# Fitting a nanobody to a BrnT toxin

Our target was a BrnT family toxin from Spirochaetales: MRLDGIDWDDEKNATNKRLHHVDFEDAQYIFWDGNRLEREDKSEGNTSGEERWQTLGMVGKTLFVVYAERGNAKRIITARIATKKERRSYNGYYQIEGEGWTKAT

Our starting binder was this nanobody: EVQLQASGGGLVQAGGSLRLSCAASGRTSSIVAMAWFRQAPGKEREFVTAINWSGDSTSYTDSVKGRFTISRDNAKNTVYLEMNSLKPEDTAVYYCATKGLPPGTSPNSLRLYDYWGQGTQVTVSS

In silico complex, binder last:
């Protein structure tokens, strides 16, 4: 079941489950974490002109999720368990303002 | 493991109101979200509403928006569903469920598990 305003490509989800062992159906709850960190994904992969965002958030474990904004929806592109460095950023062990993270709210 | 206890169902006339409760116990620190589902006779179980555990986000199925309100009392690990302007088509068994991490999950994967409470009957007469 997809939450309101969340979407994804089923084939990309199948690939993500094989590579990262994370189902987008579970990862979508990252958007319900009011403490999540977000930054714009300025990597070269944005060929569609869509804004892409990187998100660090808690869904029982710290996740890293990339999504695109599409009108009224967020489209999940990838989801994985956060690295040790990313967990430290999320947990506030030191401020990484030069890394571009901001709180989503 | 998480145990859920749903209560508050009953018989009400159309236009009336009911308040359902769902109390969680056990490993409540593993809860990500709590939801209400319903199943009418001869139909599949359908999503009604959900609330997150940490950030006050809610979601509603279209047929209940504006009439139903989900809320939580984190101090008591209890979620409420206020149902107003009830219609005969709201007649169903209502189930509370939670999504959470099961014990013993692999550190390299994420899979949320649904924990289900027993249902409570809501009957709306015309």

Residues are numbered straight along each chain, with no antibody scheme. Every structure and binding effect here came from computation, and none from measurement.

## The site

The nanobody's CDR2 sat against the target's helical Trp32. CDR3 lay across the target's Asp26 and Tyr29, reaching the loops that carry His21 and Val22 on one hand and Val59, Gly60 and Lys61 on the other. Each round edited the running best, and all edited positions belong to the binder.

## CDR3 and the helix edge

We began with L112D, which the model judged much less likely to bind than the start. Leu112 had rested against the target's Asp26 and Val59, with a backbone hydrogen bond to Asp26. The variant had no reliable pose. Aspartate probably cost hydrophobic contact while setting one negative charge beside another.

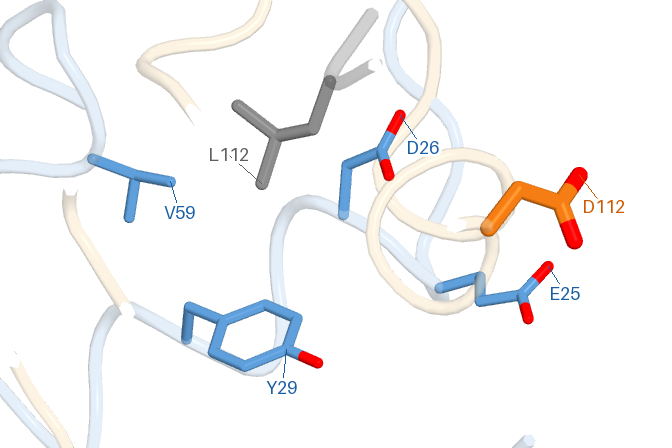
L112D laid onto the earlier pose near Asp26 and Val59, with the old side chain gray, the new one orange and target residues blue. Here and below, any dashes link polar atoms that lie close in one sampled model; the description keeps to bonds found in a majority of the models.

Round two combined I51F, P107Q and S109Q, and the predicted chance of binding fell sharply. Ile51 had no steady partner, Pro107 grazed the target's Lys61 and Ile81, and Ser109 met His21 and bonded to Lys61 through its backbone. The model could not place the variant with confidence, and no single edit could be blamed.

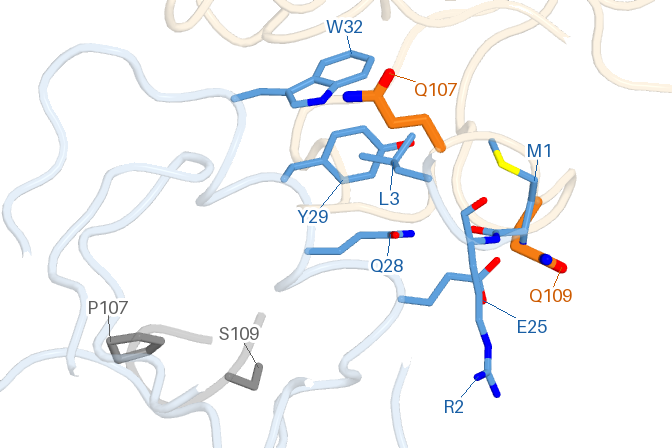
S109Q and P107Q laid onto the earlier pose, with target residues including Glu25, Tyr29 and Trp32.

With L101N, T105I and S106Y, binding again looked far less likely to the model. Leu101 had leaned on the target's Gly60, Thr105 had brushed Lys61, and Ser106 had made a backbone hydrogen bond to it. No dependable arrangement remained. A polar replacement for leucine or extra bulk in the loop could each have contributed.

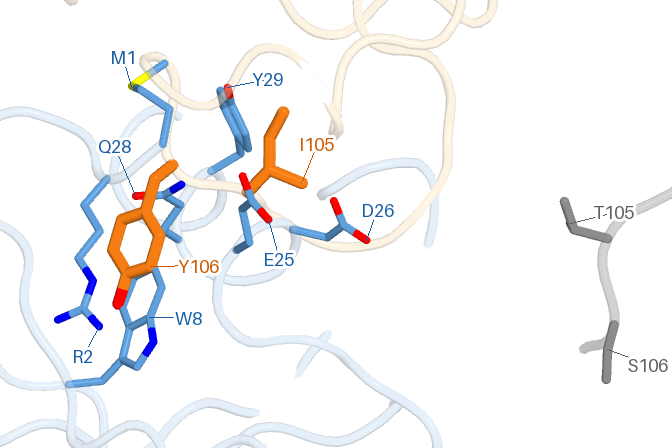
S106Y and T105I laid onto the earlier pose, with target residues including Glu25, Asp26 and Tyr29.

## CDR2 and the neighbouring loops

Round four tried I51Y alone, and it was much less likely to bind, by the model. Ile51 had no steady target contact to lose, yet the pose became uncertain. This position usually faces into a nanobody's core, so a large ring may have disturbed the support beneath CDR2.

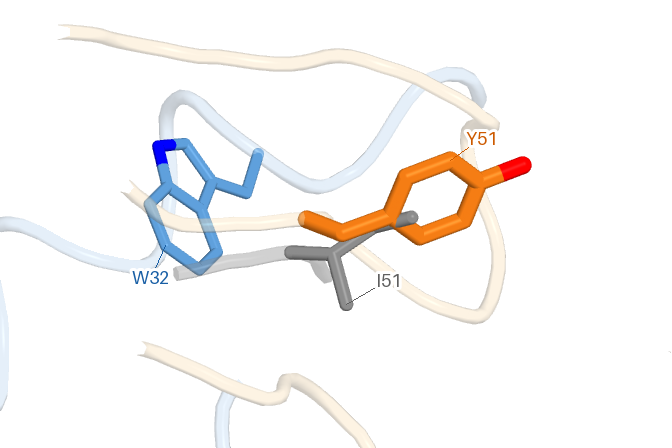
I51Y with the target's Trp32.

Next came I51M, N52F and L112I, which lowered the modelled likelihood of binding and left no trustworthy pose. Asn52 had hydrogen-bonded to the backbone of the target's Trp32, something a phenylalanine side chain cannot do. But the edits also reshaped position 51 and the leucine beside the target's Val59, so the cause stayed open.

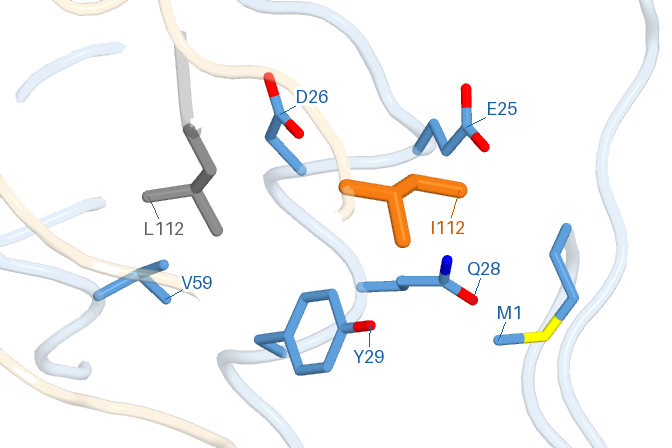
L112I laid onto the earlier pose, with target residues including Asp26, Tyr29 and Val59.

W53R, G100T and S106P left the predicted chance of binding about the same. The pose, however, was different. Pro106 met the target's Tyr29, where serine had bonded to Lys61. Arg53 newly skimmed the target's Gly34, Asn35 and Thr105, while position 100 still lacked a steady partner. The start remained the running best.

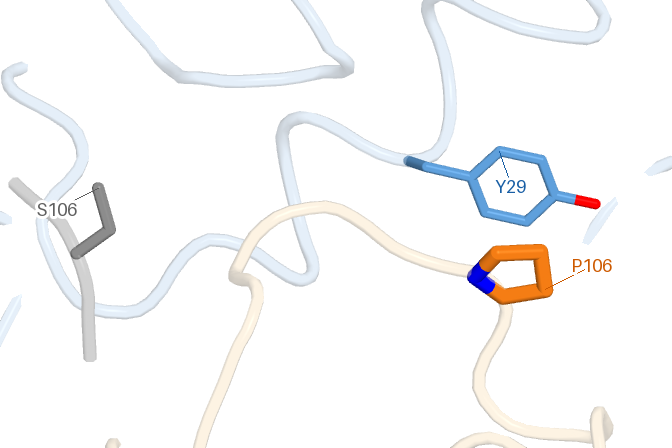
S106P beside the target's Tyr29, with the old binder laid onto the new pose.

Round seven joined S30G, W53R and Y113T. This design was more likely to bind, by the model, and became the running best. None of these positions held a steady target contact before or after, although the binder's Leu101 now reached Lys61. The benefit may have come indirectly, through loop shape, and it belonged to the three edits as a group.

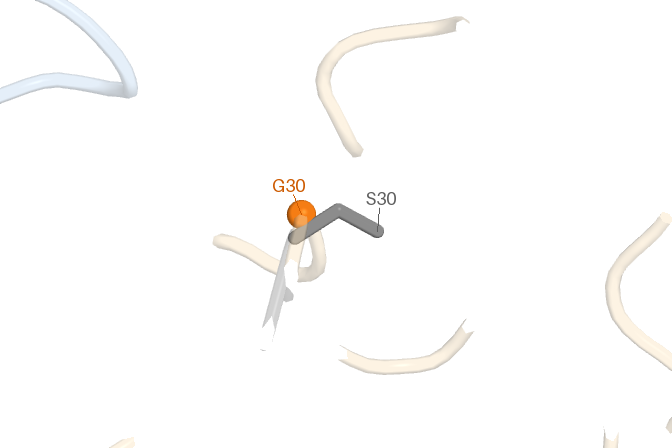
S30G, with no target residue near enough to draw.

## The patch around Val22 and Leu63

N52L, L101F and L110N made predicted binding far less likely. Asn52 had bonded to the target's Trp32, and Leu101 had covered Gly60 and Lys61. Leu110 had nestled among the target's Val22, Asp26, Val59 and Leu63, pairing backbone to backbone with His21. With all three changed, the model found no convincing complex.

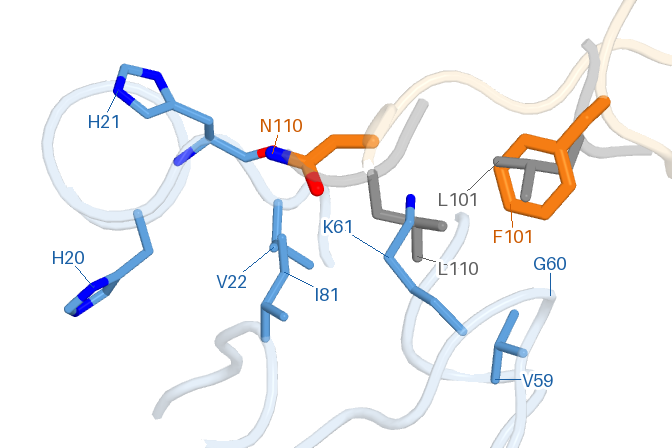
L110N and L101F, with target residues including His21, Val22, Val59 and Gly60.

Round nine made just L110Q, and the model rated it much less likely to bind. Leucine's close fit gave way to an unresolved pose. Glutamine could in principle keep the backbone bond to the target's His21, so the side chain was the likely problem: a polar amide is poorly suited to a patch of valines and leucine.

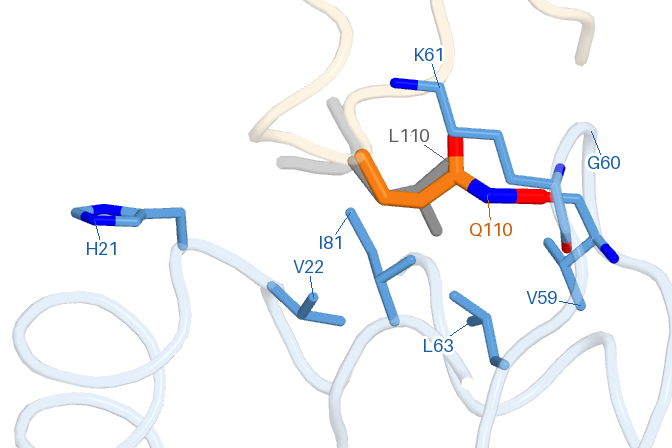
L110Q, with target residues including Val22, Val59 and Leu63.

## Around Trp32

I51A raised the modelled chance of binding and was carried forward. Isoleucine and alanine each made only glancing contact with the target's Trp32, so the contacts did not explain the gain. Together with the tyrosine result, it suggested that this position had little room for extra bulk.

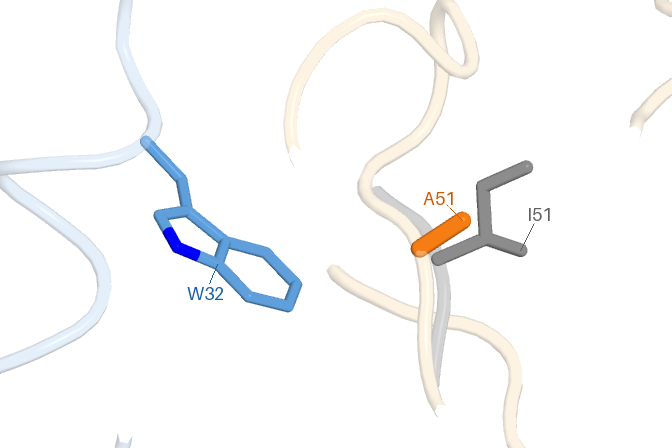
I51A with the target's Trp32.

After S57G, the design was less likely to bind, by the model. Ser57 had sat against the target's Trp32, whereas glycine hardly reached it, and the binder's Ser59 lost its contact with that tryptophan too. Even a small side chain apparently helped to cradle the ring, and glycine may also have loosened the loop.

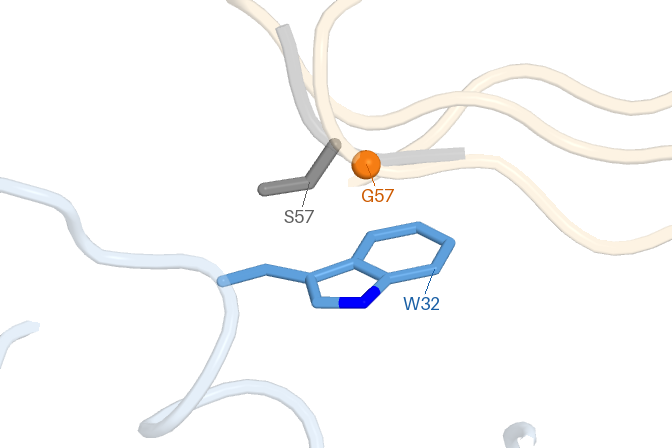
S57G with the target's Trp32.

## Along CDR3

Round twelve, K99S, brought a steep drop in the predicted likelihood of binding. Lys99 had lain against the target's Tyr29, and with serine the model could not settle on a pose. Lysine offers a long hydrocarbon stem to an aromatic ring and a positive tip to nearby acids such as Asp26. Serine offers neither, which may explain the loss.

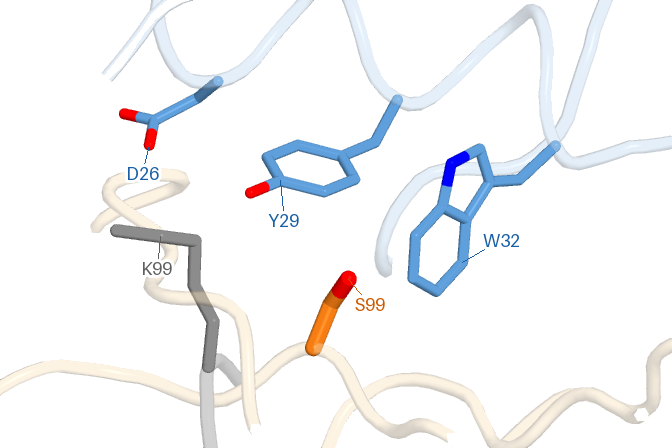
K99S with the target's Asp26, Tyr29 and Trp32.

S109A was about as likely to bind as the running best, by the model, and was not kept. Alanine gave up serine's contact with the target's His21 but preserved the backbone hydrogen bond to Lys61. Here the main chain seemed to matter more than the hydroxyl.

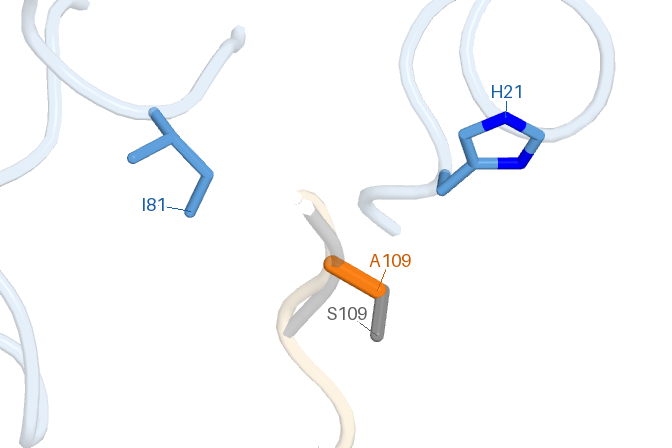
S109A with the target's His21 and Ile81.

The model found D114W more likely to bind, making it the running best. Asp114 had no steady partner, while tryptophan settled against the target's Met1. Elsewhere, the binder's Ser59 gained contact with Leu3 and Asp4, and its Tyr60 formed a backbone hydrogen bond to Asp4. A broader hold on the target's N-terminus may have helped, as might shedding a negative charge.

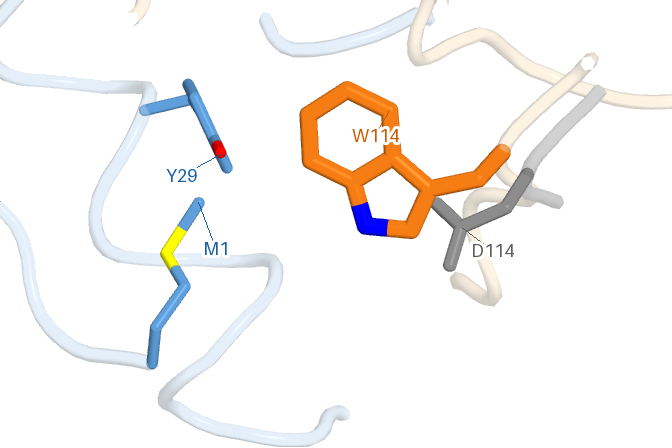
D114W with the target's Met1 and Tyr29.

Round fifteen brought A51I, P102A and R111E, which together improved the predicted chance of binding and were all retained. Position 51, now isoleucine again, still only brushed the target's Trp32, and position 102 still had no steady contact. Arg111, originally salt-bridged to the target's Asp23, by now merely grazed Asp26, as did the glutamate replacing it. Trp114 even lost its contact with Met1. The contacts gave no account of this gain.

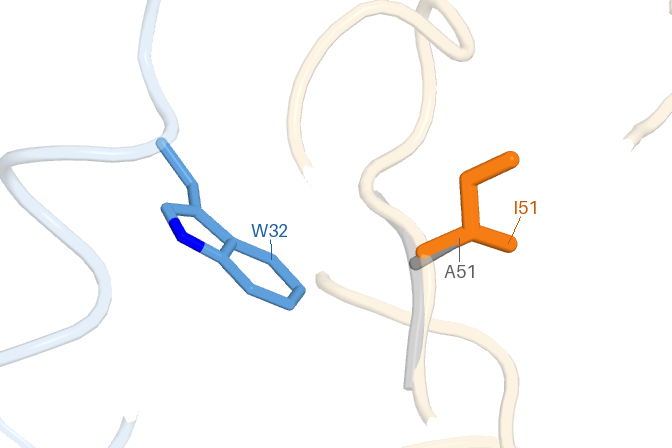
A51I with the target's Trp32.

K99F, L101Q and L110Q were much less likely to bind as a set, by the model. Lys99 had by then added a salt bridge with the target's Asp26 to its Tyr29 contact, and the two leucines had covered the Val59 to Lys61 loop. The edits removed that charge and made both leucines polar, and no credible pose emerged. L110Q alone had done similar harm earlier, so this said little about the other two.

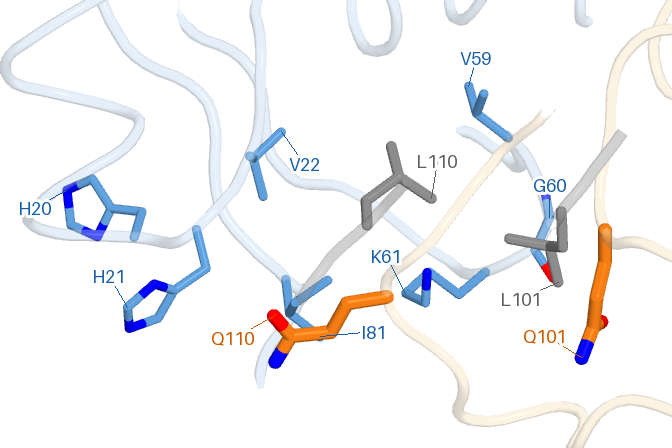
L110Q and L101Q, with target residues including Val22, Val59, Gly60 and Lys61.

## Beside Val59

L112F left the design far less likely to bind in the prediction. Phenylalanine kept leucine's backbone bond to the target's Asp26 and its contacts with Asp26 and Val59. Around it, though, Leu101 came away from the target's Gly60 and Leu110 from Asp26, while Pro107 gained a backbone bond to Lys61. The larger ring may have pushed its neighbours out of place, so being hydrophobic seemed not to be enough.

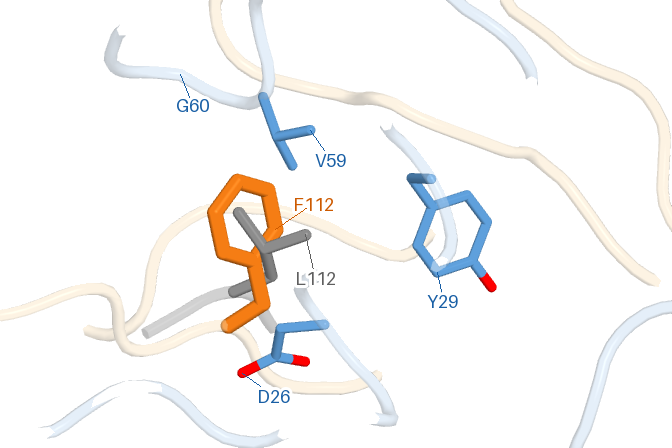
L112F with the target's Asp26, Tyr29, Val59 and Gly60.

S29F, V32L and N108G made no real difference to the modelled odds of binding and were set aside. Position 29 remained without a steady partner. Leu32 held the target's Val59 but lost valine's contact with Tyr29. Gly108, like asparagine, only skimmed the target near His21 and Ile81, and Pro107 picked up a backbone bond to Lys61. Small gains and losses may have cancelled.

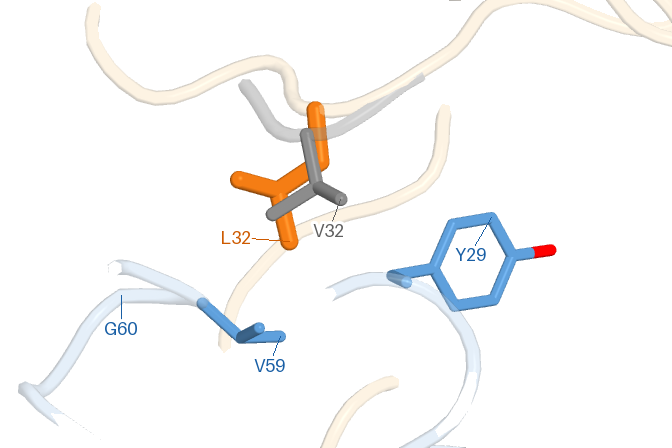
V32L with the target's Tyr29, Val59 and Gly60.

With P107T, S109E and L112T, the model saw a lower chance of binding. Positions 107 and 109 kept their contacts. Thr112 added a hydrogen bond to the target's Asp26 but no longer reached Val59, and Lys99 lost its salt bridge to Asp26. Those losses plausibly outweighed the new bond, though this round did not isolate the threonine.

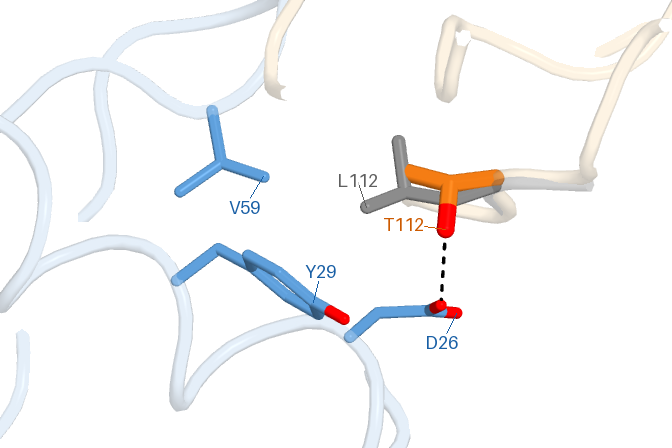
L112T with the target's Asp26, Tyr29 and Val59.

## The whole interface

The overall best came from round fifteen: EVQLQASGGGLVQAGGSLRLSCAASGRTSGIVAMAWFRQAPGKEREFVTAINRSGDSTSYTDSVKGRFTISRDNAKNTVYLEMNSLKPEDTAVYYCATKGLAPGTSPNSLELTWYWGQGTQVTVSS

It carried S30G, W53R, P102A, R111E, Y113T and D114W. By the model, it was far more likely to bind than the start, with a confidently predicted interface. Yet none of the changed residues was among its firm contacts, which suggested that they worked by supporting the others.

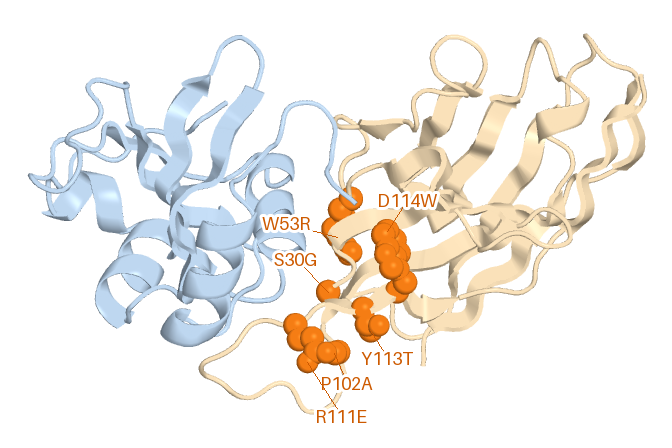
The final complex, with the target pale blue, the binder pale orange and side chains that differ from the start as orange spheres.

## What this target wants

The predictions favored a CDR3 anchored by leucines. Leu110 filled the target's patch of Val22, Val59 and Leu63, Leu112 fitted between Asp26 and Val59, and Leu101 covered Gly60 and Lys61, though it was never edited alone. Lys99 supplied a long, positive side chain for Tyr29 and Asp26. Backbone hydrogen bonds from positions 106, 109, 110 and 112 fastened the loop to the target's Lys61, His21 and Asp26.

Around the target's Trp32, the favored designs used small side chains, Ala33, Ala50, Ser57 and Ser59, with Asn52 bonding to its backbone. The binder's Val32 met Tyr29 and Val59. At the target's N-terminus, framework Phe47 lay against Met1 and Lys65 paired with Asp4.

The predictions argued against a polar residue at 110, an acid or an aromatic ring at 112, a short side chain at 99, glycine at 57 and a bulky ring at 51. They favored preserving the central contacts and making changes around their edges.